# Side-chain changes in an antibody against Thioesterase-3

Thioesterase-3 is a bacterial enzyme from a class that hydrolyses thioester bonds. The site considered here brings together its N-terminus, a nearby helix, a strand, and the last helix with its trailing loop.

Target sequence: MEYLTEIKVRGYHADFYGHVNNARYLEFFEEDRWAHLESNIDLMEWVAKGQIFLVVNINVNYRKAVGVGEIINVSTEIEKIGSKSAVLLQKIVLKRTGEVAADARITFVIADRSGRAMALEGEVREQIERLGSSVLN

The binder is an antibody Fv with a heavy chain (HC) and a light chain (LC).

Starting design: VH: QVQLVQSGAEVKKPGASVKVSCKASGYNFDIKFINWVRQAPGQGLEWMGEISPSSGKTYYDEKFQGRVTMTRDTSISTAYMELSRLRSDDTAVYYCARGKGMGKYSLAYWGQGTTVTVSS VL: DIQMTQSPSFLSASVGDRVTITCRASQSIKKALAWYQQKPEKAPKRLIYKAYPSESGVPSRFSGSGSGTEFTLTISSLQPEDFATYYCQQSDNWPLTFGQGTKLEIK

Modelled complex:
Amino acid sequence: MEYLTEIKVRGYHADFYGHVNNARYLEFFEEDRWAHLESNIDLMEWVAKGQIFLVVNINVNYRKAVGVGEIINVSTEIEKIGSKSAVLLQKIVLKRTGEVAADARITFVIADRSGRAMALEGEVREQIERLGSSVLN
Amino acid sequence: QVQLVQSGAEVKKPGASVKVSCKASGYNFDIKFINWVRQAPGQGLEWMGEISPSSGKTYYDEKFQGRVTMTRDTSISTAYMELSRLRSDDTAVYYCARGKGMGKYSLAYWGQGTTVTVSS
Amino acid sequence: DIQMTQSPSFLSASVGDRVTITCRASQSIKKALAWYQQKPEKAPKRLIYKAYPSESGVPSRFSGSGSGTEFTLTISSLQPEDFATYYCQQSDNWPLTFGQGTKLEIK
Repeated sequence: MEYLTEIKVRGYHADFYGHVNNARYLEFFEEDRWAHLESNIDLMEWVAKGQIFLVVNINVNYRKAVGVGEIINVSTEIEKIGSKSAVLLQKIVLKRTGEVAADARITFVIADRSGRAMALEGEVREQIERLGSSVLN
Repeated sequence: QVQLVQSGAEVKKPGASVKVSCKASGYNFDIKFINWVRQAPGQGLEWMGEISPSSGKTYYDEKFQGRVTMTRDTSISTAYMELSRLRSDDTAVYYCARGKGMGKYSLAYWGQGTTVTVSS
Repeated sequence: DIQMTQSPSFLSASVGDRVTITCRASQSIKKALAWYQQKPEKAPKRLIYKAYPSESGVPSRFSGSGSGTEFTLTISSLQPEDFATYYCQQSDNWPLTFGQGTKLEIK
């Protein structure tokens, strides 16, 4: 499994029950998405064009509670590129055991300045497709 | 599980062409570029190019421009690399490979290799 | 093109030795550096990606370091199964380029 994001779970991540709060898992997923974006896409170019990478749906499966002091690894890969949206598959894995603690399908669009989803075609689609390339640019 | 299964060994004469296939399974073929890498006997690894299965767009190393053609058939999840006007120094093992994750993380999955022998 | 230079080209070492292989890029590739192990008549196997992280299932004796233009692969205690050729490879820009390889032989 290929990781960009490793997180040591701290007390402030934990909920009333002493385990990672379910909303924190979403923050961990987001951290890894940003790590990939920063590494692979010129975000300033997208901002200059008025294009926004916008999450429109998250489907999460919480599989195993994660306690304070554990180390987790987060992974992201493209699952599908559609005509107006794309889907990422993300996983959170316990470093100690290799067990999957959570997995999610993240549906995103590229929105214009008005907030409308753009068709994934032309240069926009090519940039998303380059996330599947082993070489940037 | 991700697999890349290549076509069998080829023996060719100088001036001929060879077309190597790479059948992908265990993932959505459309989302990852397929890379082609070759290795002459006793030599290092040489990247030839890559193709987007979704769009068919190709990027070739300058050394192969004009002789290499990379294509794909999304209906059978298969990529192809064709090398024309073969010379004896094109004798090599040809690999298909793809990355894992997103972007510039190199080649995690490799086909088994296809030996191409060019001899007179 | 970004040229990748490995050193040494050949290395003879004994089981238990600490081995270091160096890779230099002709320009900064940030952390876009991978290490591969290749055994005879096999496809390369990725060991290290993005300069540091190990691929799943890679023994802990393998470690990567470096950024920018200078990178190292270290095997902390050489084992008999580590006899192979090792390649570095950059993925920062087209074309993908590999180092010339380091053949590691057991003394």

All structures and binding outcomes here are computed predictions, with no experimental measurement behind them. Numbering runs sequentially along each chain, and antibody residues carry an HC or LC label. Each mutant is built on and compared with the current lead, initially the starting design.

## HC I31V

HC I31, in CDR-H1, rests against target strand residues I78, E79 and K80. Shortened to valine, it gives a mutant that is predicted to bind better and becomes the current lead. Valine keeps all three neighbours, so the smaller branched group may simply fit more comfortably.

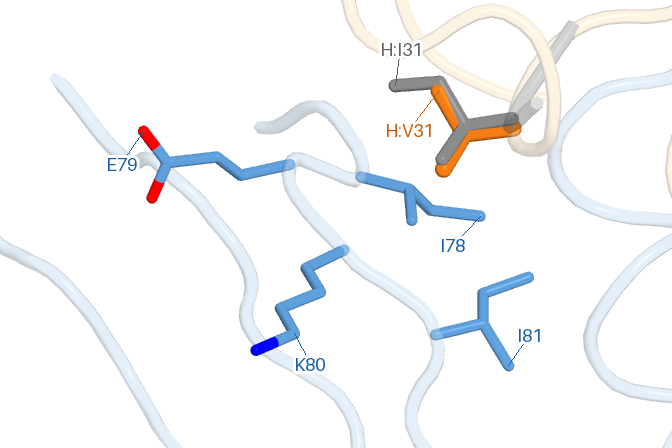
HC I31V beside target I78 to I81, with the old side chain gray, the new one orange and target residues blue. Throughout, dashed lines are the polar contacts of just the one model drawn; the discussion ignores those that don't recur across predictions.

## HC S52V

Valine replaces HC S52, a CDR-H2 residue that only grazes target E129. Predicted binding is far worse, and no reliable pose emerges. A branched, nonpolar group may be hard to accommodate beside that carboxylate.

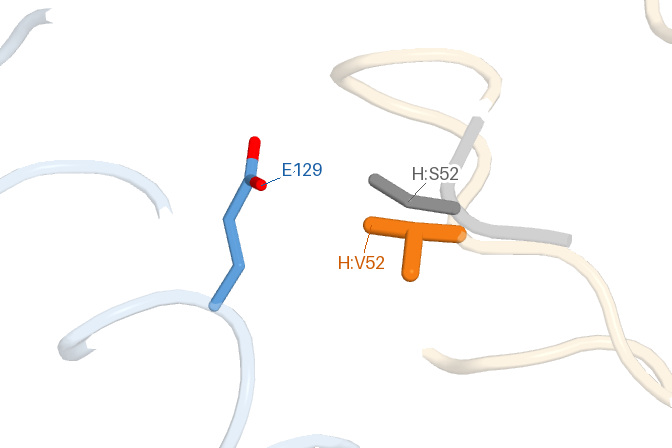
HC S52V beside target E129.

## HC N28R

HC N28 hydrogen-bonds to the backbone of target E79. With arginine here, the antibody is predicted to bind far worse, and its placement is uncertain. Arginine is probably too long to reproduce asparagine's bond.

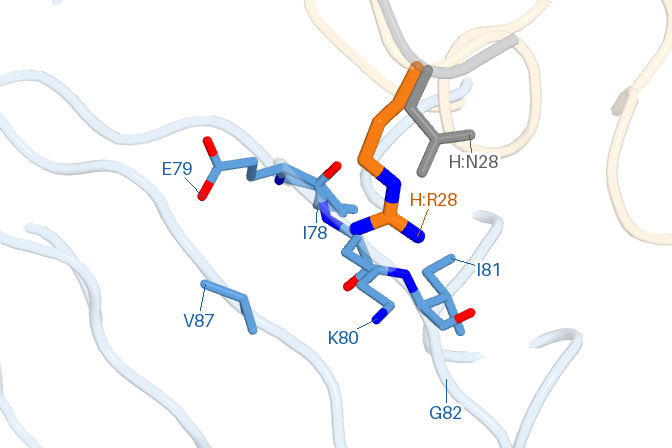
HC N28R overlaid on the earlier pose, near target I78 to G82.

## HC K57H

This change puts histidine at HC K57, which forms a salt bridge with target E126 and lies near target R130. The mutant is predicted to bind far worse and has no dependable pose. Shorter and mostly neutral, histidine likely cannot maintain the bridge.

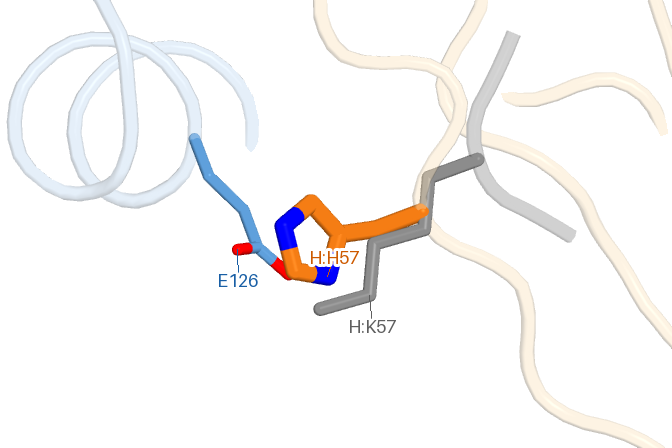
HC K57H beside target E126.

## HC E50Y

HC E50 hydrogen-bonds to target S133 and the backbone of target S134. Substituting tyrosine makes predicted binding far worse, leaving the complex poorly defined. The ring presumably crowds a space suited to a compact hydrogen-bond acceptor.

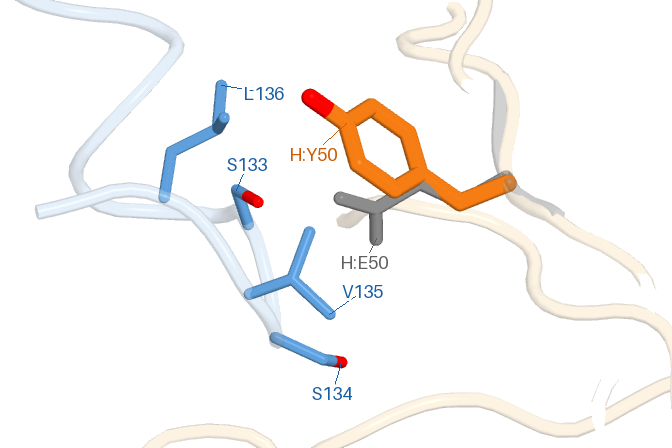
HC E50Y overlaid on the earlier pose, near target S133 to L136.

## HC V31N

Asparagine replaces HC V31, which lies against target I78, E79 and K80. This mutant is predicted to bind far worse, with no trustworthy pose. Alongside isoleucine and valine, the result suggests that this position prefers a side chain both small and nonpolar.

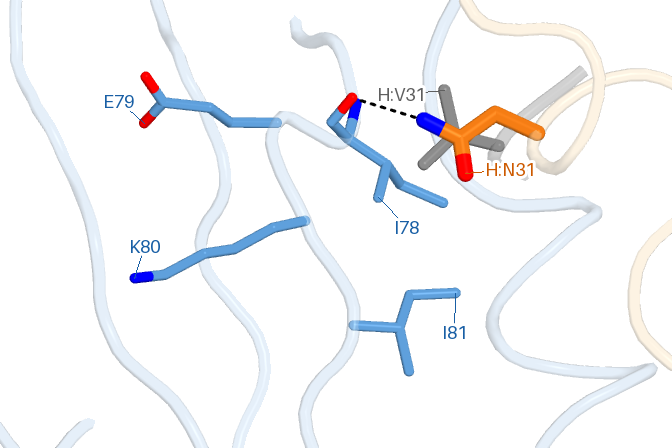
HC V31N beside target I78 to I81.

## HC G101L

In CDR-H3, HC G101 brushes target T76, E77 and L131. The leucine mutant is predicted to bind worse and cannot be placed reliably. Leucine may lack room, or the loop may need glycine's flexibility.

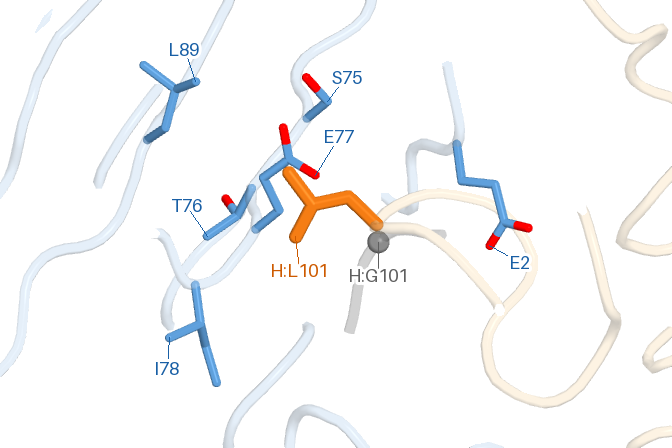
HC G101L overlaid on the earlier pose, near target E2 and S75 to I78.

## HC S55T and HC G103T

Threonines replace HC S55, which hydrogen-bonds to target E129, and HC G103, whose backbone bonds to that of target L131. Predicted binding is worse, and the pose is uncertain. Branching could disturb either bond, but the two effects cannot be separated.

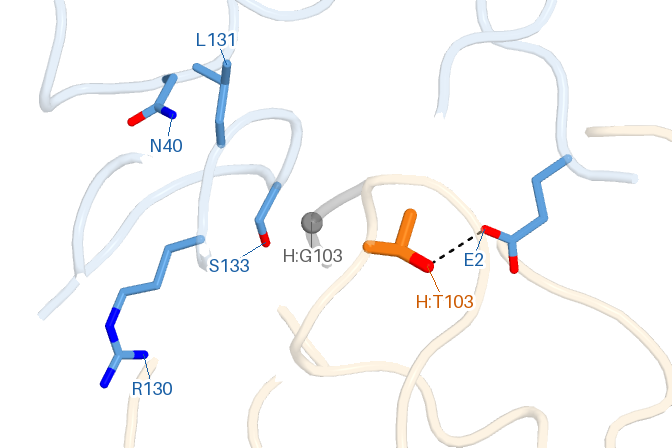
HC G103T near target N40, R130, L131 and S133.

## HC Y105G

HC Y105 leans on target E2 and H36, hydrogen-bonds to the latter, and shares a backbone bond with target S134. Cut back to glycine, it yields a mutant predicted to bind far better, which becomes the current lead. The backbone bond survives, and HC K100 now meets target E2. Perhaps the ring costs more in crowding than its contacts repay.

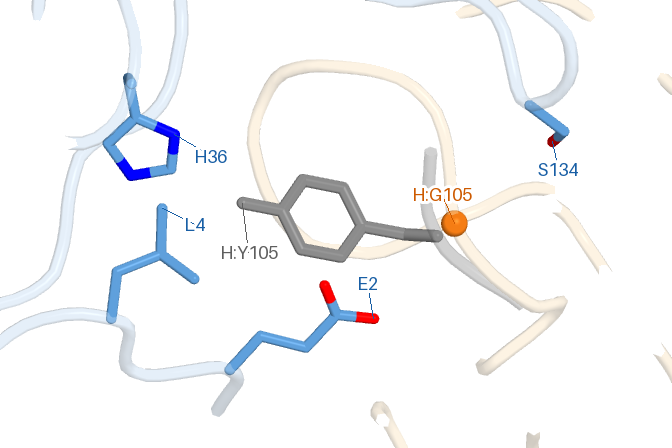
HC Y105G among target E2, L4, H36 and S134.

## HC S55R and LC K50M

HC S55, bonded to target E129, becomes arginine, while LC K50, against target L4, becomes methionine. The pair is predicted to bind worse. Arginine trades the E129 hydrogen bond for a salt bridge with target E126 and a bond to the backbone of target G122, and methionine still touches L4. Losing serine's bond may matter, though neither change is tested alone.

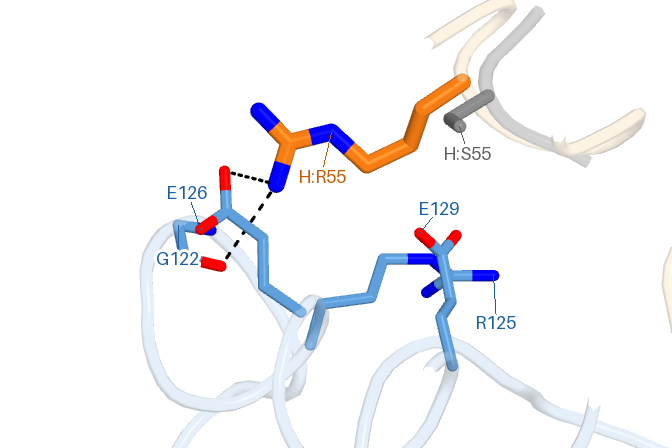
HC S55R near target G122, R125, E126 and E129.

## HC G99I and LC P53K

Isoleucine replaces HC G99, which skims target S134, and lysine replaces LC P53, a CDR-L2 residue without a consistent target partner. Predicted binding is better, and both changes join the current lead. Isoleucine sits against target G132 and S134, lysine bonds to the backbone of target Y3, and HC K32 gains a salt bridge with target E77. Filled space or the added polar contacts could be responsible.

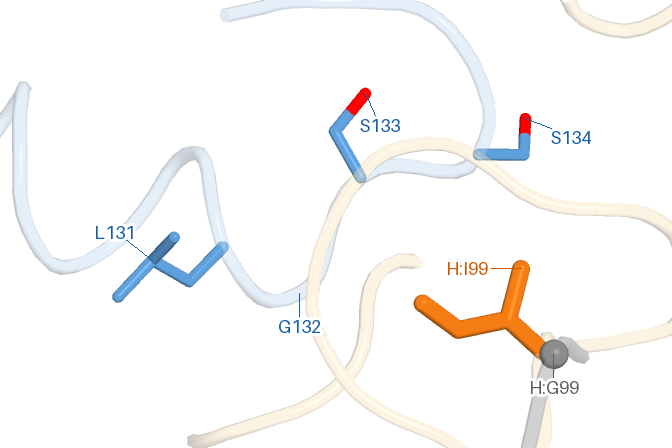
HC G99I beside target L131 to S134.

## LC S91R and LC L96G

In CDR-L3, LC S91, lightly touching target S134, becomes arginine, and LC L96, resting on target V135, becomes glycine. The mutant is predicted to bind far worse. Arginine hydrogen-bonds to S134, but glycine leaves V135 without that partner. Lost nonpolar packing, arginine's bulk, or both may explain the drop.

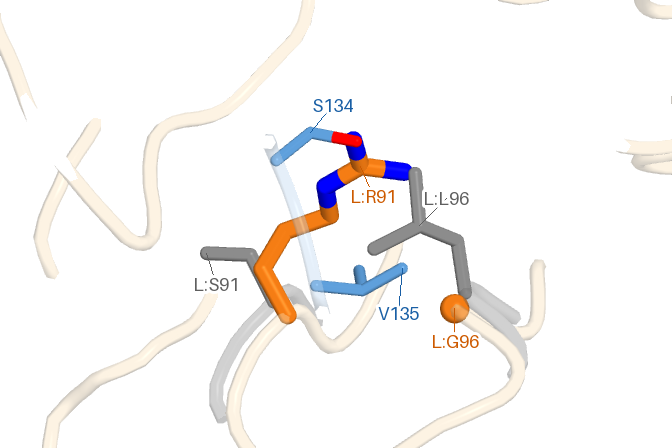
LC S91R and LC L96G beside target S134 and V135.

## HC F33Y

Tyrosine adds a hydroxyl to HC F33, which covers target E129, R130, G132 and S133. Predicted binding is essentially unchanged, so the current lead keeps phenylalanine. The E129 contact goes, but the other packing and a backbone bond to G132 persist, suggesting that either ring serves.

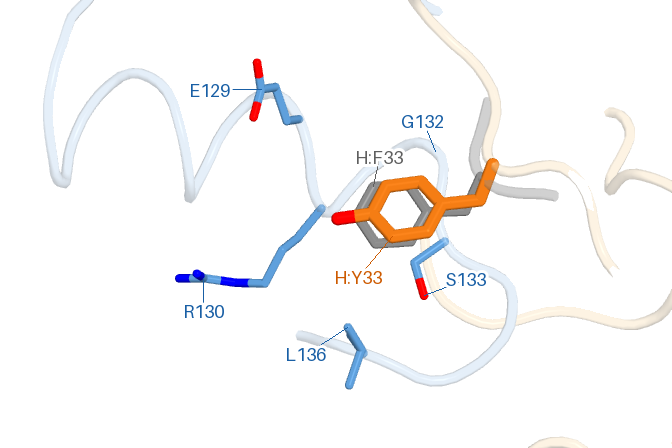
HC F33Y near target E129, R130, G132 and S133.

## HC I99Y and LC N93P

HC I99, against target G132 and S134, becomes tyrosine, and LC N93, at the fringe of target V135, becomes proline. This combination is predicted to bind far worse and gives no convincing pose. Tyrosine may overfill the space, or proline may distort CDR-L3.

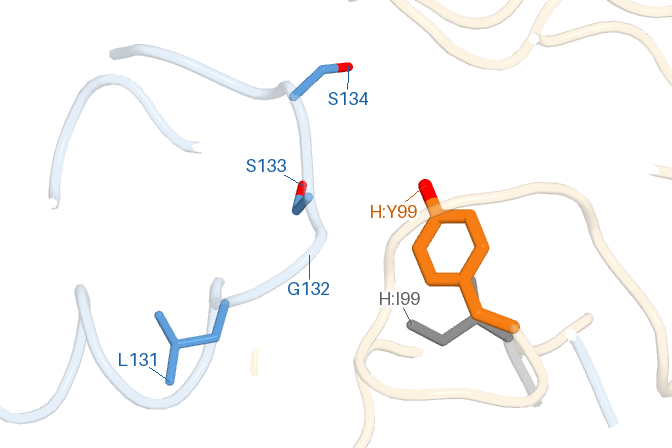
HC I99Y beside target L131 to S134.

## HC K104L

HC K104 stretches along target S134, V135 and N137. With leucine in its place, predicted binding is worse. Leucine touches target L136 instead, and HC W47 and HC E50 lose packing on the same tail. Lysine's long, flexible chain may follow this loop more easily.

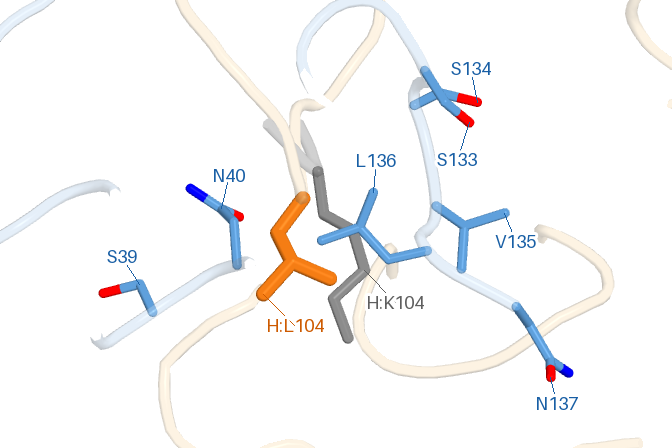
HC K104L near target N40 and S133 to N137.

## HC K100D and LC N93K

Aspartate replaces HC K100, which touches target M1, and lysine replaces LC N93, which grazes target V135. The mutant is predicted to bind better and becomes the current lead. Aspartate keeps M1 and bonds to the backbone of target E2, while the new lysine stays peripheral. HC M102 trades target E77 and I78 for N40 and I41. These adjustments may outweigh placing an acid near E2 and losing LC R46's salt bridge to it, but neither change can take sole credit.

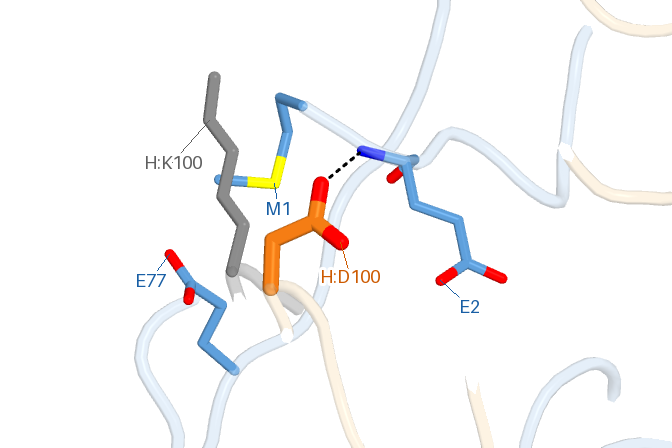
HC K100D near target M1, E2 and E77.

## HC Y59F

Phenylalanine removes the hydroxyl from HC Y59, which lies on target L136. The mutant is predicted to bind about equally well, and tyrosine stays. The L136 contact remains, so the hydroxyl appears dispensable.

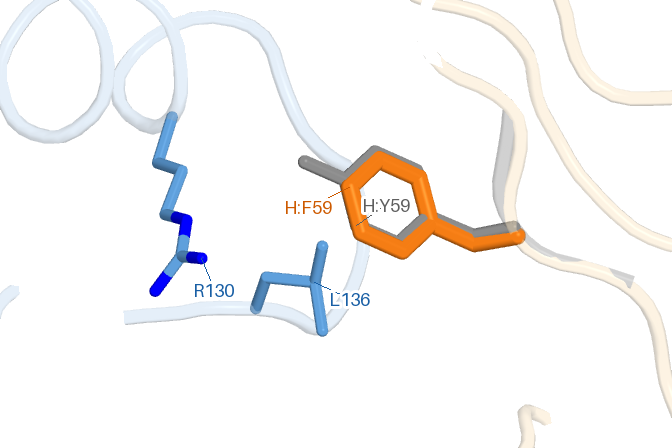
HC Y59F near target R130 and L136.

## What the predictions favor

The best design carries HC I31V, G99I, K100D and Y105G with LC P53K and N93K, and is predicted to bind far better than the start.

Final design: VH: QVQLVQSGAEVKKPGASVKVSCKASGYNFDVKFINWVRQAPGQGLEWMGEISPSSGKTYYDEKFQGRVTMTRDTSISTAYMELSRLRSDDTAVYYCARIDGMGKGSLAYWGQGTTVTVSS VL: DIQMTQSPSFLSASVGDRVTITCRASQSIKKALAWYQQKPEKAPKRLIYKAYKSESGVPSRFSGSGSGTEFTLTISSLQPEDFATYYCQQSDKWPLTFGQGTKLEIK

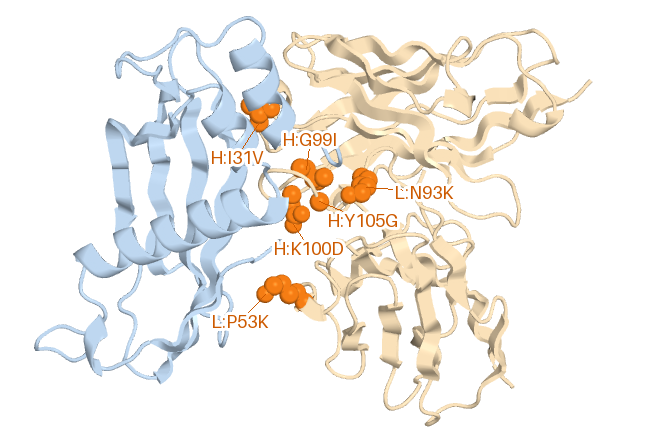
The final complex, with the target pale blue, the binder pale orange and side chains that differ from the start as orange spheres.

Along the target's tail, from G132 to L136, the predictions favor close packing around hydrogen bonds. That means an aromatic ring at HC 33 and 59, glutamate at HC 50 and lysine at HC 104. Paired changes also point, less firmly, to isoleucine at HC 99 and leucine at LC 96.

The target's acidic E126 and E129 suit lysine at HC 57 and small serines at HC 52, 54 and 55. Its strand around E79 suits asparagine at HC 28 and compact, nonpolar valine at HC 31.

In CDR-H3, the favored arrangement has glycines at HC 101, 103 and 105, the last two making backbone bonds to the target. HC M102 nestles against target I41, L88 and L131, while HC D100 meets the target's N-terminus.

The predictions argue against adding bulk at the small positions, placing a polar group at HC 31, and giving up the charged side chains at HC 50 and 57. Extra contacts alone are a poor guide, since the largest predicted gain comes from removing a side chain that touches the target.